# Substitutions in an antibody against a MmcQ/YjbR family protein

The target was a MmcQ/YjbR family DNA-binding protein from Lactobacillales: MSNRKIIALIFEKDEKLMINLKLKPQHGELMRSRNGVYPGYHMNKTHWNTITVNKTDVSKNELINMIRESDKLTQ

The starting binder was an antibody Fv: VH: EVQLVQSGAEVKKPGESLKISCKGSGYTFTSDPIGWVRQMPGKGLEWMGMIAPENSATRYSPSFQGQVTISADKSITTAYLQWSSLKASDTAMYYCARLTDMDGLWAFDPWGQGTLVTVSS VL: DIVMTQTPLSSPVTLGQPASISCRSSQSVLDDDGDSYLSWLQQRPGQPPRLLIYKASNRASGVPDRFSGSGAGTDFTLKISRVEAEDVGVYYCMQDLHAPYTFGGGTKVEIK

Backbone model:
């Protein structure tokens, strides 16, 4: 259960749907090799990553797992 | 018990290809990245890169980008380090190591036993 | 790249006496949750590296309590309270917050 911290930020920029997620730093280093995954927009870039949800090669299942990781890390 | 078992020592000539292996056991192989580290004779340690076996996402040290290929075959729980054309300067000990969650903290543990690669004419 | 600087390069120690190894990073390895991504590794002669300490001060499983790590941010210390013969080897610090991950140059601990 979330402790009312921000788990994810969903926003639109340049007509793209974006989500900011908190990942372990080493996991973020790996995921940024994927298309559509970038250092966090307007967030601490050590943990936060921006995914262009509609223009990424990250699968739906992977994204769900990343959301779960962000939930654990923001508790 | 978690183990990383590496392939045996190699003696090669310059220009030959090589693929060495790191087989993980005792844990869910796809849950943790595998890193590769070089140790040149009498020298310290150098991180070469890492791979997430689940999706084959890779991150290379700039010093090794384009010099080696890191890959994994999750069906046999094995990570690989590969050269298309070896140089004498590739003579070194190569270690694999697992990057794992230790009670919410990440660290490289365990390390494989090492693979000695010797490249000489 | 984060440069990791270890001192001393060599630490000859009398059995039963303490040893202290310093590691300094060129940039902070502290994340915004207050964790320092600094590991200490031991490499005994002819053996692979072994994790001793993770996140600056946490002992890995099976590591004797004579090993302790301290520090945060940029300045870190590994201490061996009473050096034993089995502690001979090279000790490396390593940061894994920012790729490329980097190691110190190593400190050789030996019995004099």
């Amino acid at each position: 259960m979330s402790n009312r911290k921000i788990i994810a930020l969903i926003f639109e920029k340049d007509e793209k749907l974006m989500i900011n997620l908190k990942l372990k730093p080493q996991h973020g280093e790996l995921m940024r090799s994927r298309n559509g995954v970038y250092p966090g927009y307007h967030m601490n870039k050590t943990h936060w990553n921006t995914i262009t949800v509609n223009k990424t090669d990250v699968s739906k299942n992977e994204l769900i797992n990343m959301i779960r990781e962000s939930d654990k890390l923001t508790q | 018990e978690v183990q990383l078992v590496q392939s045996g020592a190699e003696v090669k000539k310059p220009g030959e290809s090589l693929k060495i292996s790191c087989k993980g056991s005792g844990y869910t192989f796809t849950s943790d990245p595998i890193g590769w580290v070089r140790q040149m004779p009498g020298k310290g340690l150098e991180w070469m890169g890492m791979i997430a076996p689940e999706n084959s996402a890779t991150r290379y040290s700039p010093s090794f980008q384009g010099q080696v290929t890191i890959s994994a075959d999750k069906s046999i729980t094995t990570a690989y380090l590969q050269w298309s054309s070896l140089k004498a300067s590739d003579t070194a000990m190569y270690y694999c190591a697992r990057l794992t969650d230790m009670d919410g903290l990440w660290a490289f543990d365990p390390w494989g036993q090492g693979t000695l690669v010797t490249v000489s004419s | 790249d984060i440069v990791m600087t270890q001192t001393p390069l060599s630490s000859p120690v009398t059995l039963g006496q303490p040893a202290s190894i310093s590691c300094r990073s060129s940039q902070s390895v502290l994340d915004d949750d207050g964790d320092s991504y600094l590991s200490w590794l031991q490499q005994r002669p002819g053996q692979p590296p072994r994790l001793l300490i993770y996140k600056a001060s946490n002992r890995a499983s099976g590591v004797p309590d004579r090993f302790s790590g301290s520090g945060a941010g940029t300045d870190f210390t590994l201490k061996i309270s009473r050096v034993e013969a089995e502690d001979v080897g090279v000790y490396y610090c390593m940061q894994d917050l920012h790729a490329p991950y980097t190691f110190g140059g190593g400190t050789k601990v030996e019995i004099k």

The site centred on a target helix carrying P25, Q26, H27, E29 and L30, flanked by K22, K24, E62 and a loop bearing N44, T46 and H47. The heavy chain covered L30, the light chain met the loop, and both converged on Q26. All structures and outcomes here were computed, and none was measured.

Antibody residues are marked heavy or light, and unmarked residues are the target's. Numbering is sequential along each chain. Each step was made from, and compared with, the best design so far, called the reference.

## The helix and its neighbouring loop

Step 1, heavy A52→L + heavy L105→I + light H98→Y, was predicted to be beneficial and became the reference. Heavy L52 packed against L30, which alanine had only grazed, and light Y98 replaced a marginal contact with packing and a hydrogen bond to T46. Heavy I105 just brushed K24. The larger side chains at heavy 52 and light 98 plausibly filled gaps, though neither was tested alone.

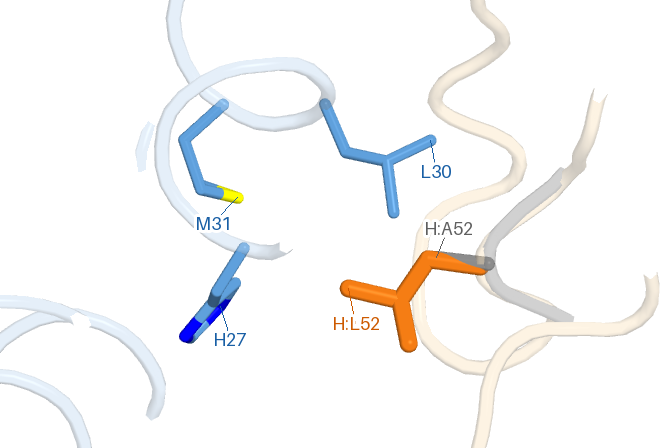
Heavy A52→L beside H27, L30 and M31, with the old side chain gray, the new one orange and target residues blue. In every panel, a dashed line is a polar contact in that particular model; only those that persist from model to model count as bonds in the text.

Step 2, heavy L52→F + light Y37→R + light Y98→R, was far less likely to bind, by the model. No reliable complex emerged. The light tyrosines had rested against P25, Q26 and T46, and flexible, charged arginines may have been poor replacements for their rings.

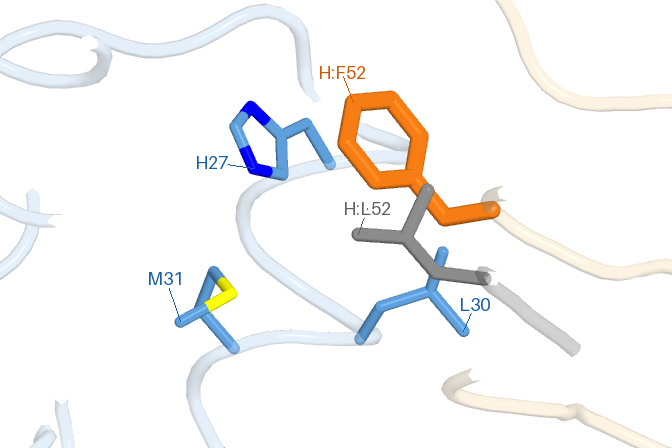
Heavy L52→F beside H27, L30 and M31.

In step 3, heavy N55→Y + light D31→L + light D96→S, predicted affinity was much lower. Heavy 55 exchanged its hydrogen bond to E62 for one to N65. Light L31 lay against P25 and T46 but could not reproduce aspartate's hydrogen bond to H47. Light S96 still bonded to Q26, yet heavy L99 and light Y101 lost their packing there, and light D33 lost its salt bridge to K22.

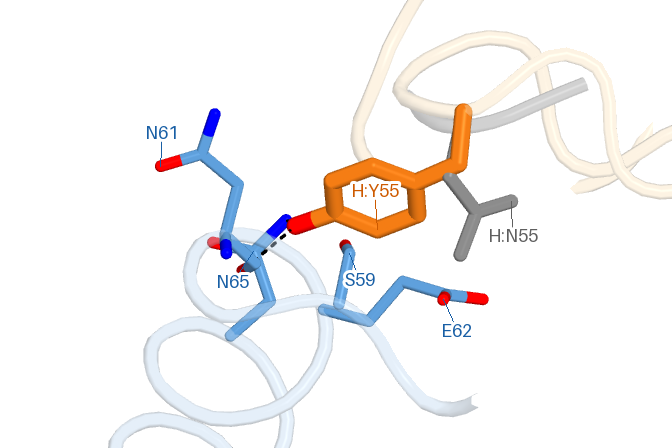
Heavy N55→Y near S59, N61, E62 and N65, with the old binder laid onto the new pose.

Step 4, heavy W106→Y + light A56→G, underperformed in silico. The smaller ring kept its contacts with K24 and Q26 but no longer reached H27, and light Y98 stopped packing against T46. Light 56 had no steady target contact in either form, so any effect there was probably indirect.

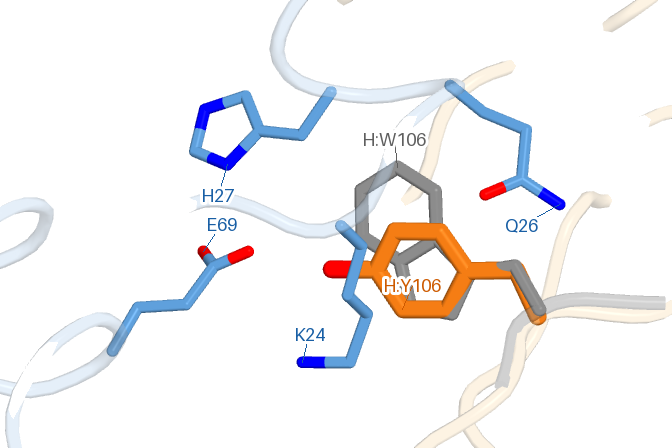
Heavy W106→Y with K24, Q26, H27 and E69.

Step 5, heavy L52→R + light D31→W + light Y101→V, was predicted to be strongly deleterious. The antibody could not be placed with confidence. A charge beside hydrophobic L30, a bulky ring beside H47 and a smaller partner for Q26 were all possible causes.

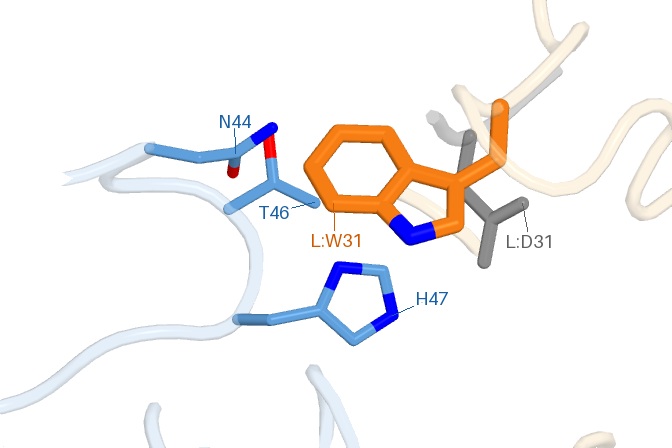
Light D31→W near N44, T46 and H47, with the variant laid onto the earlier design's pose.

Step 6, heavy I51→F + heavy N55→H + light D31→Q, was predicted to be neutral and was not retained. The antibody shifted: heavy H55 hydrogen-bonded to H27 as well as E62, while light Q31 bonded to T46 instead of H47. Heavy F51 made no steady contact. L30 lost heavy P33, L52 and A57 but gained heavy R59, so new contacts may have offset the losses.

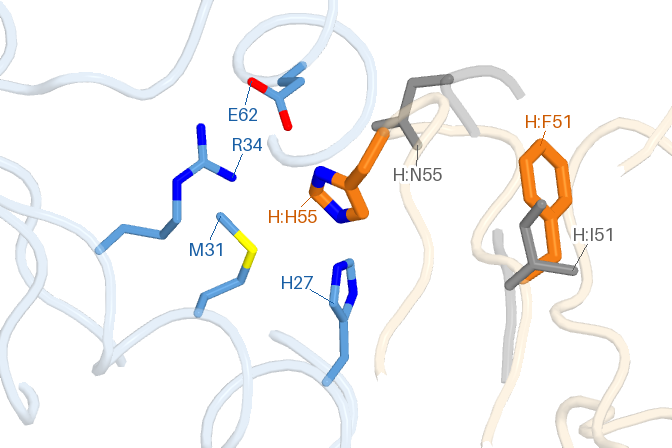
Heavy N55→H + heavy I51→F with H27, M31, R34 and E62, the old binder laid onto the new pose.

With step 7, heavy L52→F + light D32→T, predicted affinity was lower. Phenylalanine reached H27 and M31 in addition to L30, while light T32 touched N44 without aspartate's hydrogen bond. Either the broader packing failed to repay that loss, or the ring fitted less well than leucine.

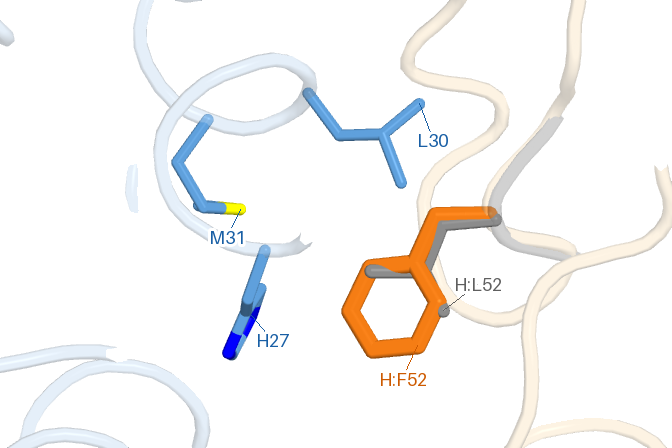
Heavy L52→F with H27, L30 and M31.

## Q26 and the surrounding charges

Step 8, heavy D101→S + light D96→L + light L97→Y, underperformed by a wide margin in silico and gave no dependable structure. Heavy D101 had only skimmed K24 and K72, whereas light D96 had hydrogen-bonded to Q26 and light L97 had packed against P25. Leucine's side chain cannot form hydrogen bonds, so Q26 may have been left unsatisfied.

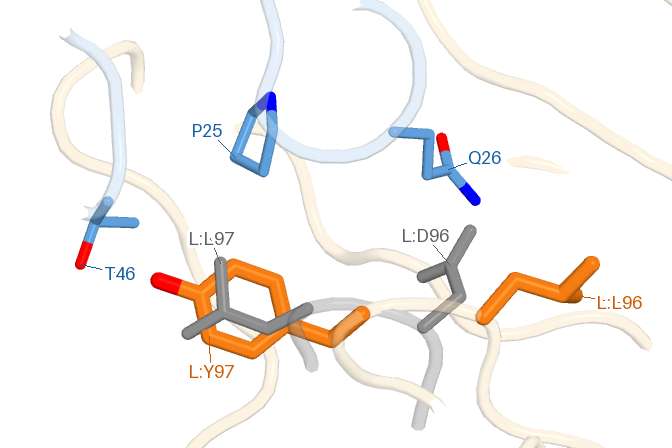
Light L97→Y + light D96→L beside P25, Q26 and T46.

Step 9, light D33→F + light A99→V, was predicted to be very harmful. The binding arrangement became uncertain. Phenylalanine removed the charge that had paired with K22, and branched valine may have crowded E29 where alanine had fitted.

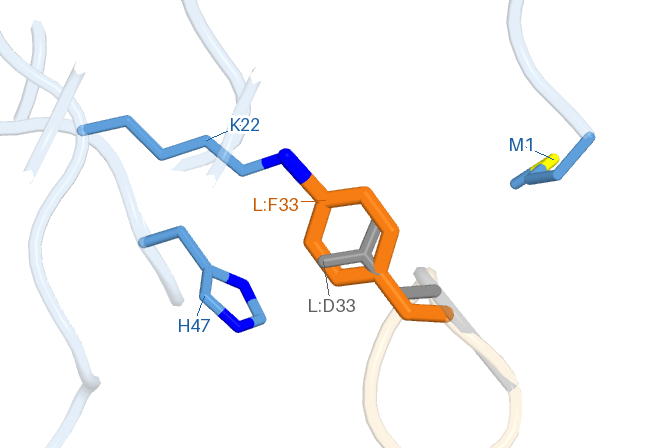
Light D33→F with M1, K22 and H47.

Step 10, heavy A57→P + heavy R59→F + light Y37→A, made binding much less likely, by the model. Again no trustworthy complex was obtained. The substitutions removed the arginine paired with E29 and the ring against P25 and Q26, while proline may have distorted the backbone beside L30.

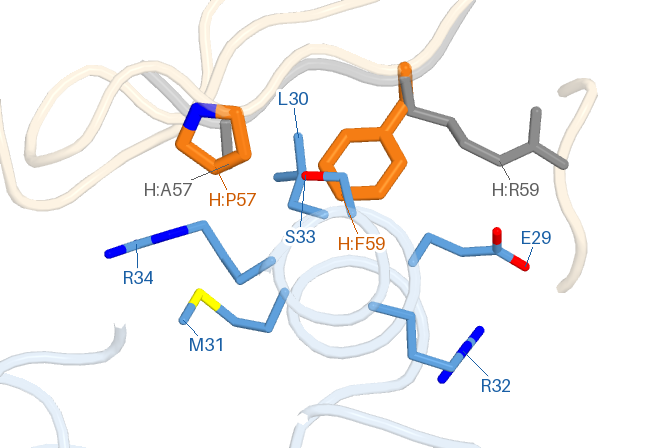
Heavy A57→P + heavy R59→F near E29 through R34, with the variant laid onto the earlier design's pose.

## Heavy CDR3 and K24

Step 11, heavy W106→Y + light Y98→H, was predicted to be deleterious. Heavy Y106 lost the packing against H27 and the backbone hydrogen bond to Q26, and the restored histidine hardly reached T46. Heavy D101 gained a salt bridge to K24, apparently too little to compensate.

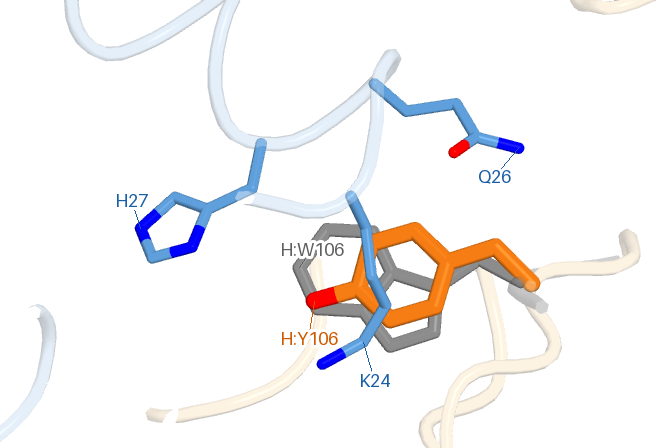
Heavy W106→Y beside K24, Q26 and H27.

Step 12, heavy W106→Y + heavy A107→V, outperformed the reference in silico and replaced it. Tyrosine again gave up H27 but kept the backbone bond to Q26. Heavy D101 paired with K24, while light Y37 lost its packing against Q26. Heavy V107 had no steady target contact. Since the same tyrosine appeared in steps 4 and 11, its companions seemed to matter, and valine perhaps supported the loop from within.

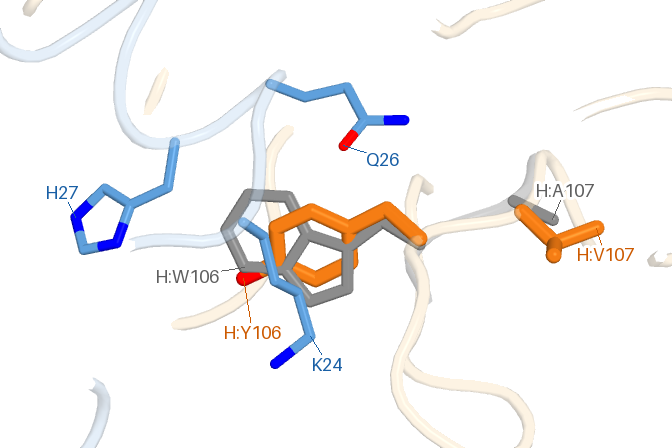
Heavy W106→Y + heavy A107→V beside K24, Q26 and H27.

For step 13, heavy T28→I + heavy G104→L + light S36→N, predicted affinity was higher, and this design became the reference. Heavy L104 grazed K72 as well as K24 and L73, which glycine had already brushed. The other positions made no steady target contact before or after, so the contacts did not explain the gain.

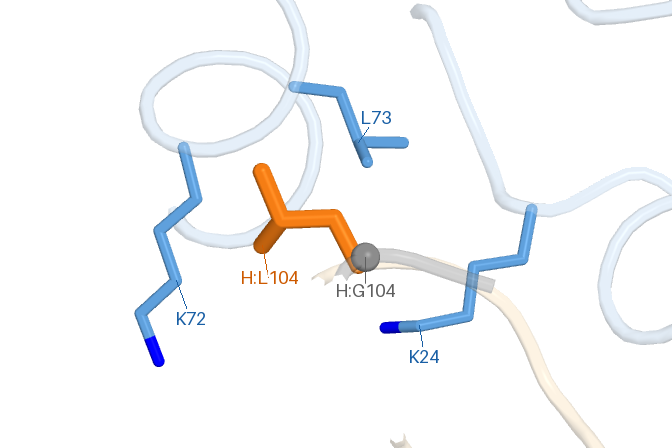
Heavy G104→L with K24, K72 and L73.

Step 14, heavy D101→E + heavy L104→V + heavy Y106→F, was predicted to be harmful. Glutamate formed a salt bridge to K72 as well as K24, phenylalanine preserved tyrosine's contacts, and valine lost only a faint touch on K72. Nothing in these contacts clearly accounted for the decline, and an added salt bridge was no guarantee of improvement.

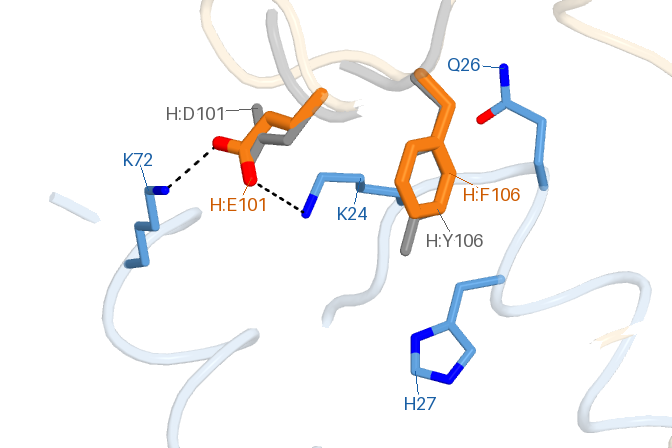
Heavy Y106→F + heavy D101→E with K24, Q26, H27 and K72.

## The flanks at E62 and H47

Step 15, heavy N55→R + light D32→Y + light Y37→N, was less likely to bind, by the model. Arginine paired with E62 but also approached the like charge of R34. Light Y32 traded a hydrogen bond to N44 for packing, and light N37 let go of P25 and H47. Heavy CDR3 gained contacts with K72 and L73, but losses between heavy L52 and L30, heavy Y106 and Q26, and light D31 and H47 may have counted for more.

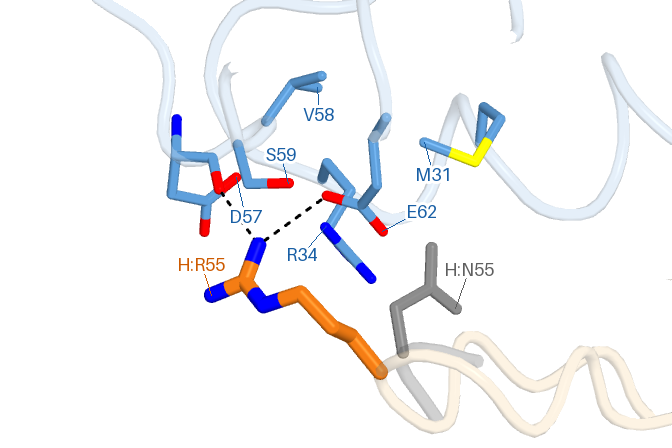
Heavy N55→R near R34, D57, S59 and E62.

Step 16, heavy I51→N + heavy L104→G + light Y37→F, lowered predicted affinity. Light F37 packed against P25 and Q26 but lacked the hydroxyl to bond with H47. Heavy G104 no longer brushed K72, and heavy 51 remained marginal to L30. The missing hydroxyl was a plausible cause, as were changes within the heavy loops.

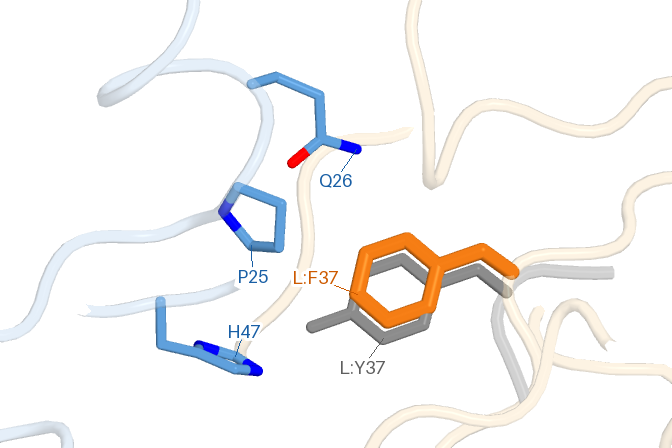
Light Y37→F beside P25, Q26 and H47.

## The whole interface

The best design overall came from step 13: VH: EVQLVQSGAEVKKPGESLKISCKGSGYIFTSDPIGWVRQMPGKGLEWMGMILPENSATRYSPSFQGQVTISADKSITTAYLQWSSLKASDTAMYYCARLTDMDLIYVFDPWGQGTLVTVSS VL: DIVMTQTPLSSPVTLGQPASISCRSSQSVLDDDGDNYLSWLQQRPGQPPRLLIYKASNRASGVPDRFSGSGAGTDFTLKISRVEAEDVGVYYCMQDLYAPYTFGGGTKVEIK

It carried heavy T28→I + A52→L + G104→L + L105→I + W106→Y + A107→V and light S36→N + H98→Y, and it far outperformed the starting antibody in silico.

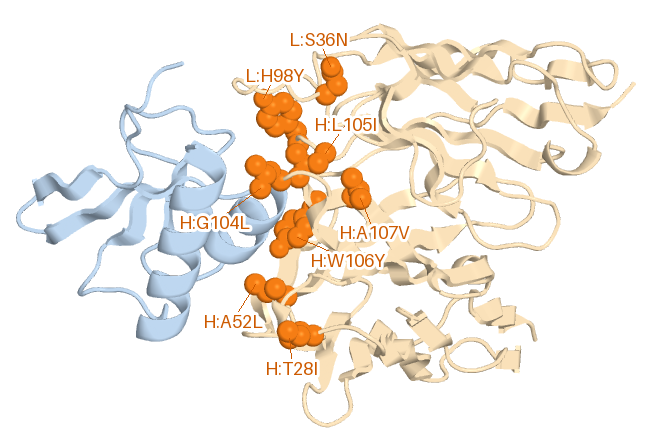
The final complex, with the target pale blue, the binder pale orange and side chains that differ from the start as orange spheres.

Because substitutions came in groups, the preferences of single positions remained inferences. The predictions favored a moderately sized hydrophobic surface over L30, formed by heavy P33, M50, L52 and A57. Around Q26 they favored hydrogen bonding from light D96 and packing from heavy L99, light Y101 and an aromatic residue at heavy 106, where tyrosine did best alongside heavy V107.

At the edges, they favored complementary charges, with light D33 facing K22, heavy D101 facing K24 and heavy R59 facing E29. They also favored hydrogen-bonding side chains: heavy N55 for E62, light D32 for N44, light Y98 for T46, and light D31 and Y37 for H47. They argued against phenylalanine or arginine at heavy 52, replacing the light chain's contact tyrosines, and exchanging its interface aspartates for hydrophobic residues.